# An antibody Fv against a DUF4926 protein, swap by swap

The target is a DUF4926 domain-containing protein from a Chloroflexia bacterium: MHEYDIVEVTSDHPELAPGLTSGTRGVIVDLPANSSVAAVEFALSGDIDVFLLDVGQLRPVNASNRQGFDISQD

The starting antibody Fv is: VH: EVQLVESGGGLVQPGGSLRLSCAASGFTISNRKMHWVRQAPGKGLEWVAYILPIGGSTDYADSVKGRFTISADTSKNTAYLQMNSLRAEDTAVYYCSRENTVPGFGPGVDYWGQGTLVTVSS VL: DIQMTQSPSSLSASVGDRVTITCRASQAISNHLAWYQQKPGKAPKLLIYAADNLGSGVPSRFSGSGSGTDFTLTISSLQPEDFATYYCQSIYSPPTFGQGTKVEIK

A model of the two together, with the target as the first chain:
Amino acid sequence: MHEYDIVEVTSDHPELAPGLTSGTRGVIVDLPANSSVAAVEFALSGDIDVFLLDVGQLRPVNASNRQGFDISQD
Amino acid sequence: EVQLVESGGGLVQPGGSLRLSCAASGFTISNRKMHWVRQAPGKGLEWVAYILPIGGSTDYADSVKGRFTISADTSKNTAYLQMNSLRAEDTAVYYCSRENTVPGFGPGVDYWGQGTLVTVSS
Amino acid sequence: DIQMTQSPSSLSASVGDRVTITCRASQAISNHLAWYQQKPGKAPKLLIYAADNLGSGVPSRFSGSGSGTDFTLTISSLQPEDFATYYCQSIYSPPTFGQGTKVEIK
């Protein structure tokens, strides 16, 4: 996993946001070297939110699933 | 609508200190990487530091590590660069900039302030 | 750290010319490369993000290409307002800039 990879969460995270459910896609915006914690950007209900998530809670999105995905509207 | 306004530049003696401010409007800095980039007179661009205010992640160019500290105050929507032990080679225009994110394409730095001049001279 | 090497350091061209500027990264950076334009006395402006995407309001005569280590900025038909200095940047941490390419009127 690298900075700016597209990922999805593997479980629900209602403690972070109601709409952050398993399979929700985001972009890693920060992953320091030797860190297990990533900052991940999500577009939830029209808002852009960044949450800190353990890389073990994330799964990379393969290239065939990236078509049509865009969480940045800025 | 998006604006970045740098301030705090000026003339300072070698060994001195300055604090630069970057006041943001039109967006909230809390979840964006905010960068300082400098340009010495007649020279190219040099990245200095960034902060991602959520989580507090920072990084610095080797030329400024140990001397400069980047920080953010999200209640004021402002990023700061504390510059200590200033040297003549730190003389530059200092720009503040915002990193944007585009899924699957990688980000660029999309908005820049006007810059603030720091002159380190005896 | 990733070193970014631009070529040429400067060039002279006429209005209407096709201009090509190259940027080489010291290690692979995928498509995580941006191009900027800077005019004298002004802040840089984002031209290209993610190697080949036009920034907001950027004319279509600008295009970017490449991935990995070798990248190109092309201006298909140079206009008077395009005389400027151009920089590439790796976006990976630490996000380093190339040395710049000054495009001057012939």
């Amino acid at each position: 996993m690298h900075e700016y990879d597209i990922v999805e969460v593997t479980s629900d995270h209602p403690e972070l946001a109601p709409g952050l459910t398993s399979g929700t896609r985001g972009v890693i915006v920060d992953l320091p070297a030797n860190s297990s914690v990533a900052a991940v950007e999500f577009a939830l209900s029209g808002d852009i939110d960044v949450f800190l998530l353990d890389v073990g809670q994330l799964r990379p999105v393969n290239a065939s699933n990236r078509q049509g995905f865009d969480i940045s509207q800025d | 609508e998006v604006q970045l306004v740098e301030s705090g530049g000026g003339l300072v003696q070698p060994g001195g200190s300055l604090r630069l401010s970057c006041a943001a409007s039109g967006f909230t800095i809390s979840n964006r990487k905010m960068h300082w980039v400098r340009q010495a007179p007649g020279k190219g661009l040099e990245w200095v530091a960034y902060i991602l205010p959520i989580g507090g992640s920072t990084d610095y160019a080797d030329s400024v590590k140990g001397r400069f500290t980047i920080s953010a105050d999200t209640s004021k929507n402002t990023a700061y660069l504390q510059m200590n032990s200033l040297r003549a080679e730190d003389t530059a225009v200092y720009y503040c900039s915002r990193e944007n994110t585009v899924p699957g394409f990688g980000p660029g730095v999309d908005y820049w302030g006007q810059g603030t001049l720091v002159t380190v001279s005896s | 750290d990733i070193q970014m090497t631009q070529s040429p350091s400067s060039l002279s061209a006429s209005v209407g010319d096709r201009v090509t500027i190259t940027c080489r990264a010291s290690q692979a950076i995928s498509n995580h490369l941006a191009w900027y334009q800077q005019k004298p006395g002004k802040a840089p402006k984002l031209l290209i993000y993610a190697a080949d995407n036009l920034g907001s309001g950027v004319p279509s005569r600008f295009s970017g290409s490449g991935s990995g280590t070798d990248f190109t900025l092309t201006i298909s038909s140079l206009q008077p307002e395009d005389f400027a200095t151009y920089y590439c940047q790796s976006i990976y941490s630490p996000p380093t800039f190339g040395q710049g390419t000054k495009v001057e009127i012939k």

The site spans strands bearing hydrophobic residues (Val27, Val29, Ile48, Val50, Leu52), acidic ones (Glu3, Asp30, Glu41) and Tyr4, with Pro32 and Phe69 in adjoining loops. Antibody residues are marked VH or VL and numbered sequentially along each chain; unmarked residues are the target's.

Nothing here is measured: every structure and outcome is a computer prediction. Each variant is built from, and compared with, the current lead, initially the starting Fv.

## The heavy-chain loops around Val29 and Asp30

Do VH Leu52 to Asn, Arg98 to His and Asn100 to Val raise binding?

Result: They don't; predicted binding falls sharply. Beforehand, VH Leu52 rests against Asp30, VH Arg98 forms a salt bridge with Asp74, and VH Asn100 grazes Asp74. The variant has no reliable placement, so the loss of packing and charge pairing is only a possible cause.

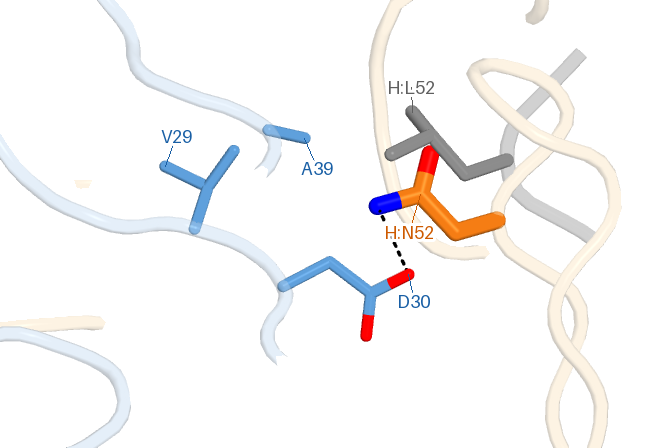
VH Leu52 to Asn near Val29, Asp30 and Ala39, with the old side chain gray, the new one orange and target residues blue. The close-ups each come from a single predicted structure, whose polar contacts are dashed; the discussion ignores those that don't recur across predictions.

Is binding better or worse with VH Asn100 to Asp, Thr101 to Val and Val102 to Ile?

Result: Neither; the prediction is about the same. VH Val101 gives up threonine's hydrogen bond to Glu41 but packs against Val27 as well as Val29, perhaps an even trade. The other new residues make no lasting contact, and the lead stands.

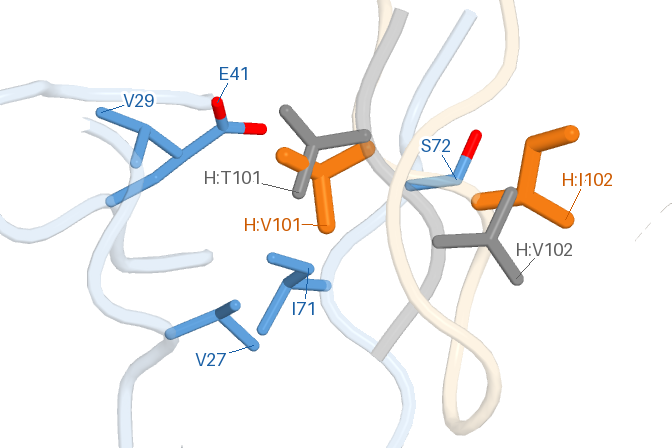
VH Thr101 to Val and Val102 to Ile near Val27, Val29 and Glu41.

What happens with VH Arg32 to Trp, Ser57 to Val and Thr101 to Gln?

Result: Predicted binding decreases steeply. The original residues supply a salt bridge to Asp74 and hydrogen bonds to Asp30 and Glu41, respectively. Tryptophan and valine cannot reproduce the first two, though the new pose is too uncertain to assign blame.

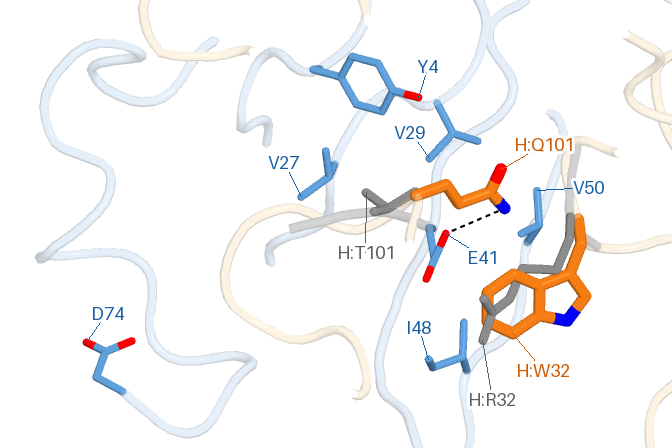
VH Thr101 to Gln and Arg32 to Trp, with Val29, Glu41 and Asp74.

Does the Fv bind better with VH Asn31 to Leu and Lys33 to Leu?

Result: No, it is predicted to be much worse, with no dependable pose. In the lead, VH Asn31 hydrogen-bonds to the Ile48 backbone, while VH Lys33 pairs with Glu3 and Asp30 and bonds to the Val29 backbone. Leucine side chains can do none of this.

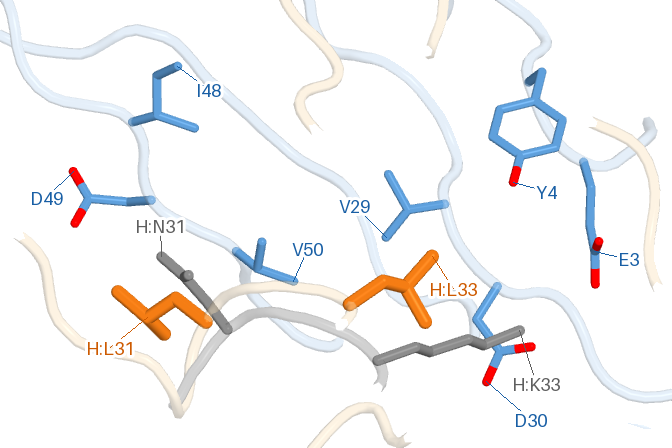
VH Lys33 to Leu and Asn31 to Leu, with Glu3, Asp30 and Ile48.

Does a variant with VH Lys33 to Arg and Ser57 to Arg outperform the lead?

Result: No, it underperforms badly in the model. Both original residues engage Asp30, and the variant finds no convincing pose. Positive charge alone seems insufficient here, perhaps because two bulky arginines do not fit.

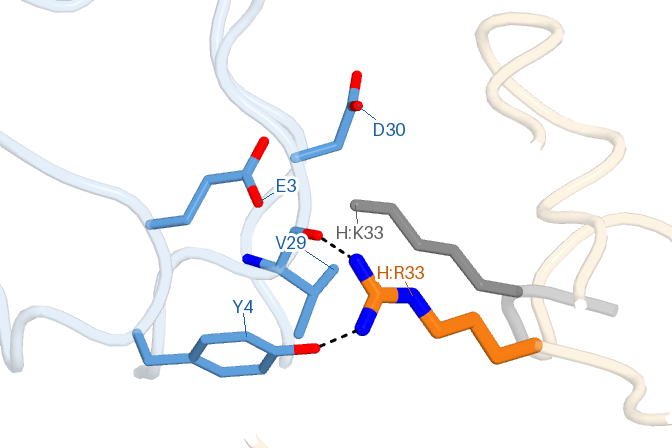
VH Lys33 to Arg beside Glu3, Val29 and Asp30.

## CDR-H3, CDR-L3 and the Asp30 edge

Do VH Pro103 to Gly and VL Ile91 to Leu raise binding?

Result: They do, in the prediction, and this becomes the current lead. VH position 103 trades packing on Phe69 for a backbone hydrogen bond to Glu41, and VL position 91 trades packing on Tyr4 for a backbone bond to it. VH Thr101 leaves Val29 and Glu41 for Ile48, while VH Val102 settles against Tyr4 and Val27. Glycine's flexibility and backbone NH, both lacking in proline, may let the loop reseat.

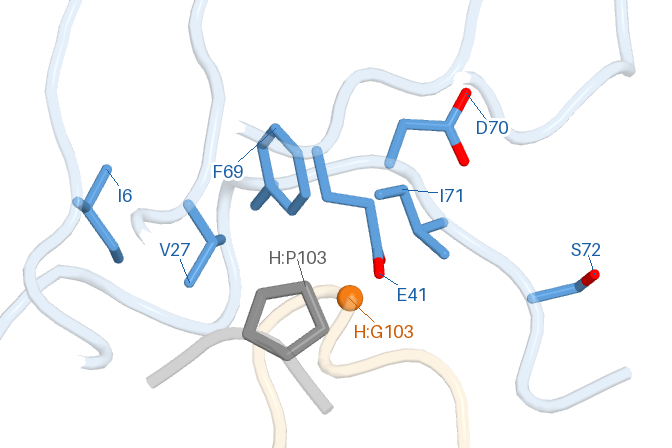
VH Pro103 to Gly near Val27, Glu41 and Phe69.

Is binding better or worse with VH Ser57 to Glu, Asp110 to Asn and Tyr111 to Phe?

Result: Worse; modelled binding drops a long way. VH Glu57 replaces a hydrogen bond to Asp30 with a negative charge beside it, and the pose shifts. Repulsion is the likely problem, since the other new residues make no steady contact.

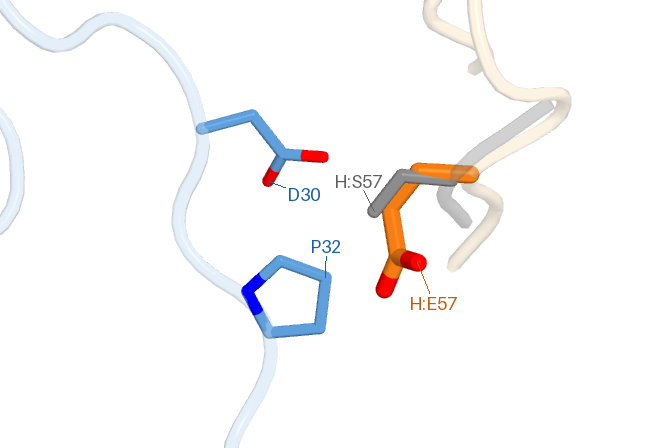
VH Ser57 to Glu beside Asp30 and Pro32.

What happens with VH Asp110 to Lys and Tyr111 to Asn?

Result: Predicted binding stays put, and so does the lead. The unfavorable pairing of VH Asp110 with Asp74 disappears, but neither new residue engages the target. That repulsion apparently costs little.

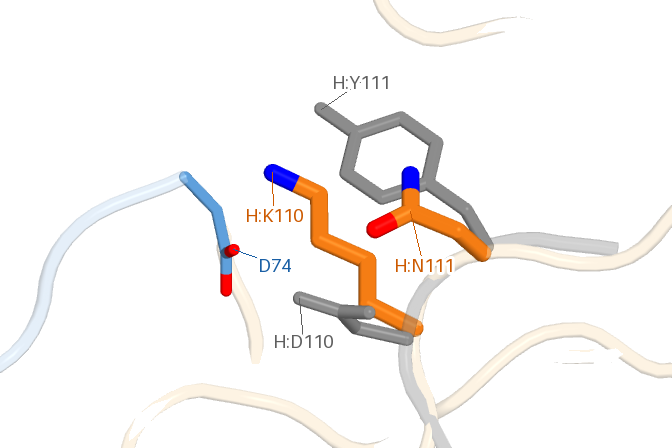
VH Asp110 to Lys and Tyr111 to Asn, with Asp74.

Does the Fv bind better with VH Ser57 to Phe, VH Phe105 to Tyr and VL Tyr92 to Gly?

Result: Yes, it is predicted to bind better, and all three swaps carry forward. Where serine offers a hydrogen bond to Asp30, VH Phe57 lies across Asp30, Pro32, Ala39 and Leu52. VH Tyr105, like its predecessor, only brushes the target. VL Gly92 gives up packing on Tyr4, and VH Lys33 loses its Asp30 salt bridge. The ring's broad coverage may outweigh these losses, though no swap is tested alone.

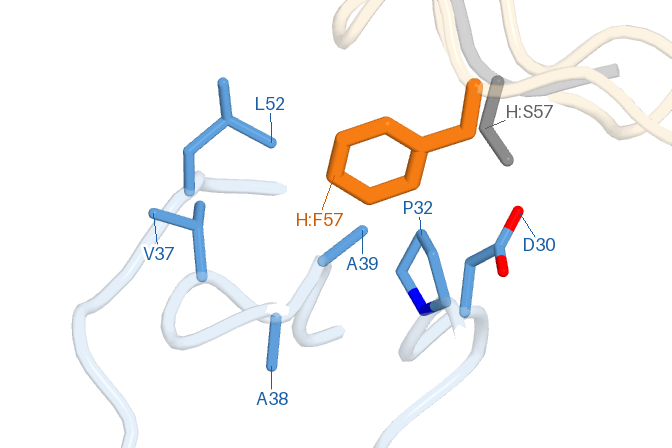
VH Ser57 to Phe against Asp30, Pro32, Ala39 and Leu52.

## Around Glu3, Tyr4 and Val50

Does a variant with VH Glu99 to Ile and Gly106 to Leu outperform the lead?

Result: No, it is computed to underperform by a wide margin. VH Ile99 cannot keep glutamate's hydrogen bond to Tyr4, and VH position 106 goes from skimming Phe69 to skimming Gly46 and Asp47. The pose shifts, and new polar contacts around Asp47 and Asp49 apparently fail to offset the losses, which include VH Lys33's salt bridge to Glu3.

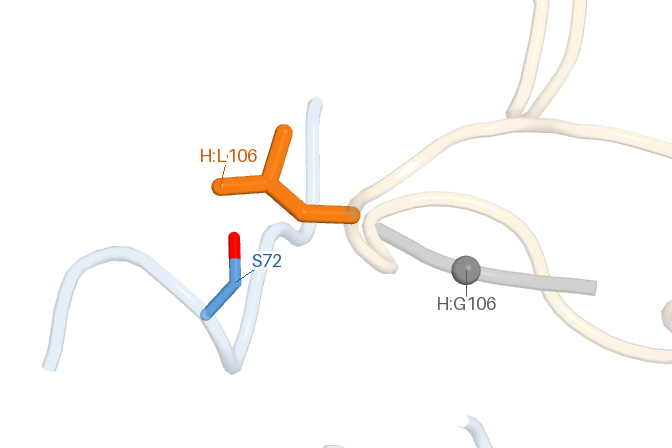
VH Gly106 to Leu near Ser72, with the old binder laid onto the new pose.

Do VH Lys33 to Tyr and VL Gly92 to Tyr raise binding?

Result: They don't; they lower predicted binding. VL Tyr92 regains Tyr4, and VH Tyr33 packs on Val29 and Val50 and hydrogen-bonds to Asp30. However, lysine's bonds to Glu3 and the Val29 backbone vanish and the pose moves, suggesting that added packing is a poor substitute.

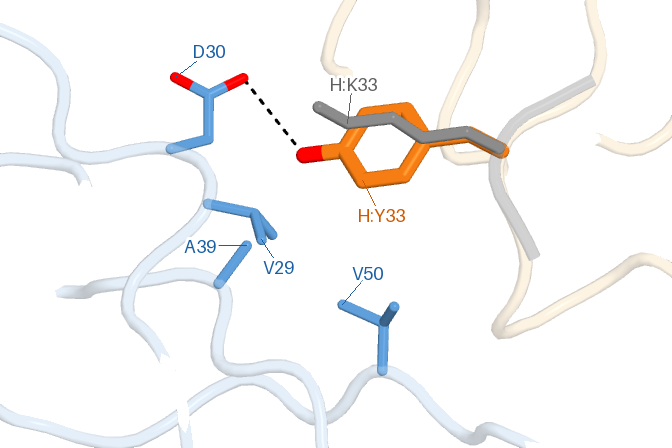
VH Lys33 to Tyr near Val29, Asp30 and Val50, with the old binder laid onto the new pose.

Is binding better or worse with VH Val102 to Ile, VH Gly106 to Leu and VL Leu91 to Ser?

Result: Worse; expected binding drops. VH Ile102 keeps most of valine's contacts, though not Phe69, and VH Leu106 finds no partner. VL Ser91 loses the backbone bond to Tyr4 and hardly reaches it. A looser hold on Tyr4 or a less flexible CDR-H3 could be responsible.

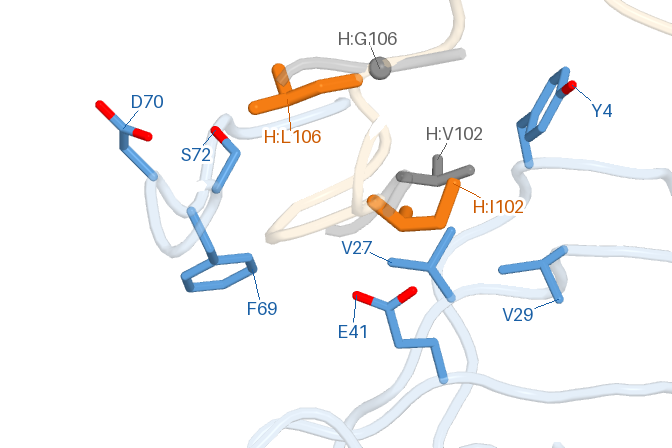
VH Val102 to Ile and Gly106 to Leu, with Tyr4, Val27, Val29 and Phe69.

What happens with VH Asn31 to Ser and Leu52 to Glu?

Result: Predicted binding decreases greatly. The smaller VH Ser31 no longer packs on Val50. VH Glu52 still sits against Asp30 and adds Ala39, but putting an acid against an acid is probably costly.

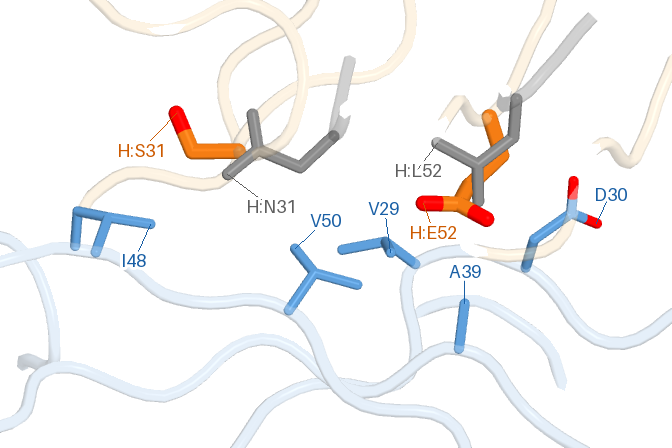
VH Leu52 to Glu and Asn31 to Ser, with Asp30, Ala39 and Val50.

## The valine patch and CDR-H2

Does the Fv bind better with VH Asn31 to Thr and Val102 to Ile?

Result: Yes, the model favors it, and it becomes the current lead. VH Thr31 still packs on Val50, and VH Ile102 retains Tyr4, Val27, Val29, Phe69 and the backbone bond to Glu41. VL Leu91 loses its backbone bond to Tyr4. The contacts don't explain the gain, though a snugger hydrophobic fit is possible.

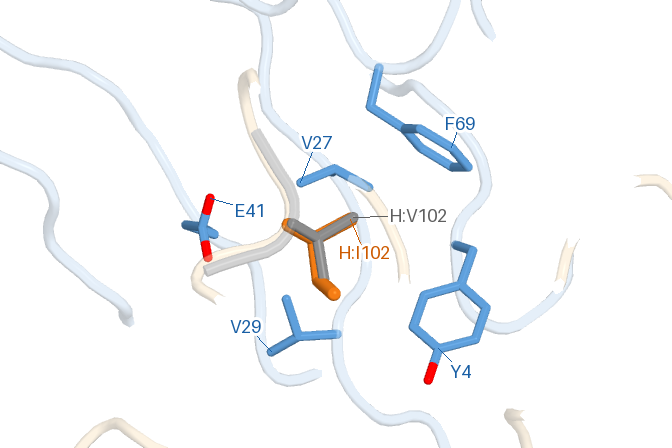
VH Val102 to Ile among Tyr4, Val27, Val29, Glu41 and Phe69.

Does a variant with VH Gly55 to Leu and Thr101 to Val outperform the lead?

Result: No, its predicted binding is far weaker. VH Leu55 packs on Leu52, which glycine only grazes. VH position 101 moves from Ile48 to Tyr4, Val27 and Val29 as the pose shifts, and VH Ile102 loses Tyr4 and Val27. Valine is tolerated in an earlier variant, but here it may compete with its neighbor for one patch.

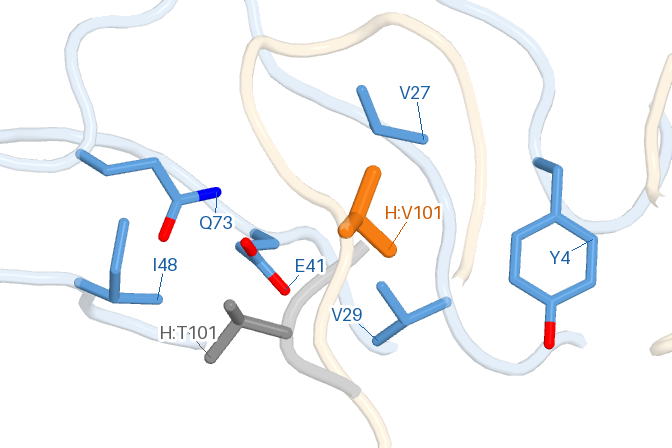
VH Thr101 to Val near Tyr4, Val27, Val29 and Ile48.

Do VH Gly55 to Leu, Phe57 to Ser and Thr101 to Val raise binding?

Result: They don't; predicted binding is lower. VH Ser57 hydrogen-bonds to Asp30, and VH Leu55 takes over the ring's packing on Asp30, Pro32 and Leu52. In a shifted pose, VH Val101 again occupies the patch at VH Ile102's expense. Serine is the only difference from the previous variant and softens the loss, so VH Leu55 and Phe57 may crowd each other.

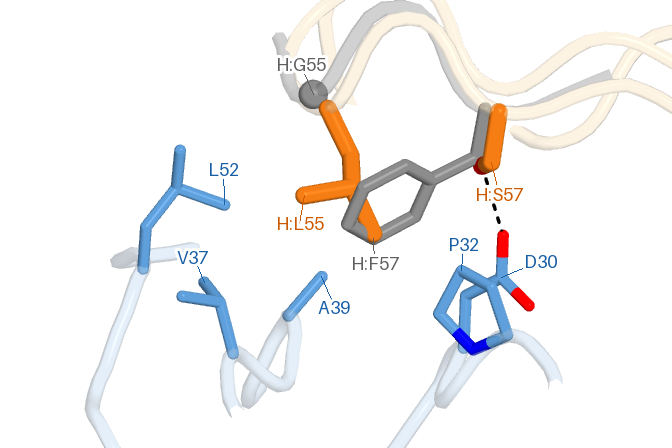
VH Phe57 to Ser and Gly55 to Leu, with Asp30, Pro32 and Leu52.

Is binding better or worse with VH Phe57 to Arg and Thr101 to Pro?

Result: Worse; computed binding drops heavily. VH Arg57 gains a salt bridge to Asp30 but loses Leu52, and VH Pro101 scarcely reaches Ile48. The pose shifts and several Phe69 contacts disappear, perhaps because proline distorts CDR-H3.

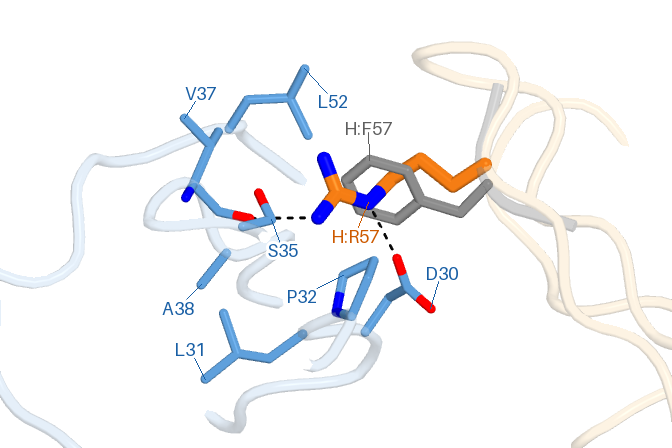
VH Phe57 to Arg near Asp30, Pro32 and Leu52.

## What this target wants

The best design carries VH Thr31, Phe57, Ile102, Gly103 and Tyr105 with VL Leu91 and Gly92. It is predicted to bind far better than the start, with a confidently modelled interface.

Its sequence is: VH: EVQLVESGGGLVQPGGSLRLSCAASGFTISTRKMHWVRQAPGKGLEWVAYILPIGGFTDYADSVKGRFTISADTSKNTAYLQMNSLRAEDTAVYYCSRENTIGGYGPGVDYWGQGTLVTVSS VL: DIQMTQSPSSLSASVGDRVTITCRASQAISNHLAWYQQKPGKAPKLLIYAADNLGSGVPSRFSGSGSGTDFTLTISSLQPEDFATYYCQSLGSPPTFGQGTKVEIK

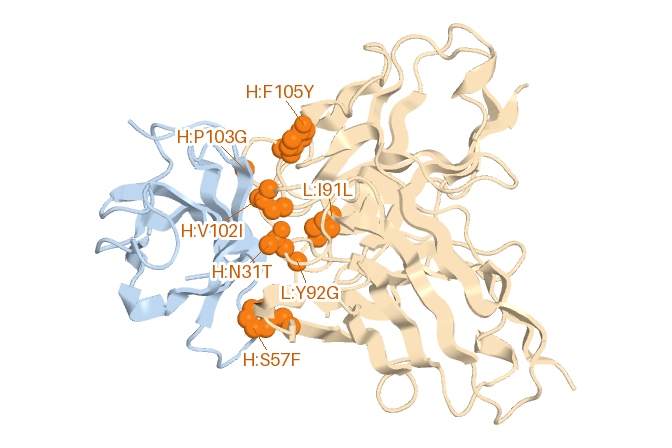
The final complex, with the target pale blue, the binder pale orange and side chains that differ from the start as orange spheres.

The predictions favor a branched hydrophobic residue at VH 102, covering Tyr4, Val27, Val29 and Phe69, followed by glycines whose backbones bond to Glu41 and Phe69. They favor threonines at VH 31 and 101 against Val50 and Ile48. Tyr4 takes a hydrogen bond from VH Glu99 and packing from VH Pro107, VL His32 and VL Leu91.

At the acidic edge, the favored arrangement is lysine at VH 33 reaching Glu3 and the Val29 backbone, with uncharged residues around Asp30: VH Tyr50, Leu52 and an aromatic at 57 that extends to Pro32 and the target's Leu52.

The predictions disfavor acids beside Asp30, replacements for VH Lys33, arginine at VH 57, and leucine in place of VH Gly55 or Gly106. Because the swaps come in groups, these preferences are inferences from combinations.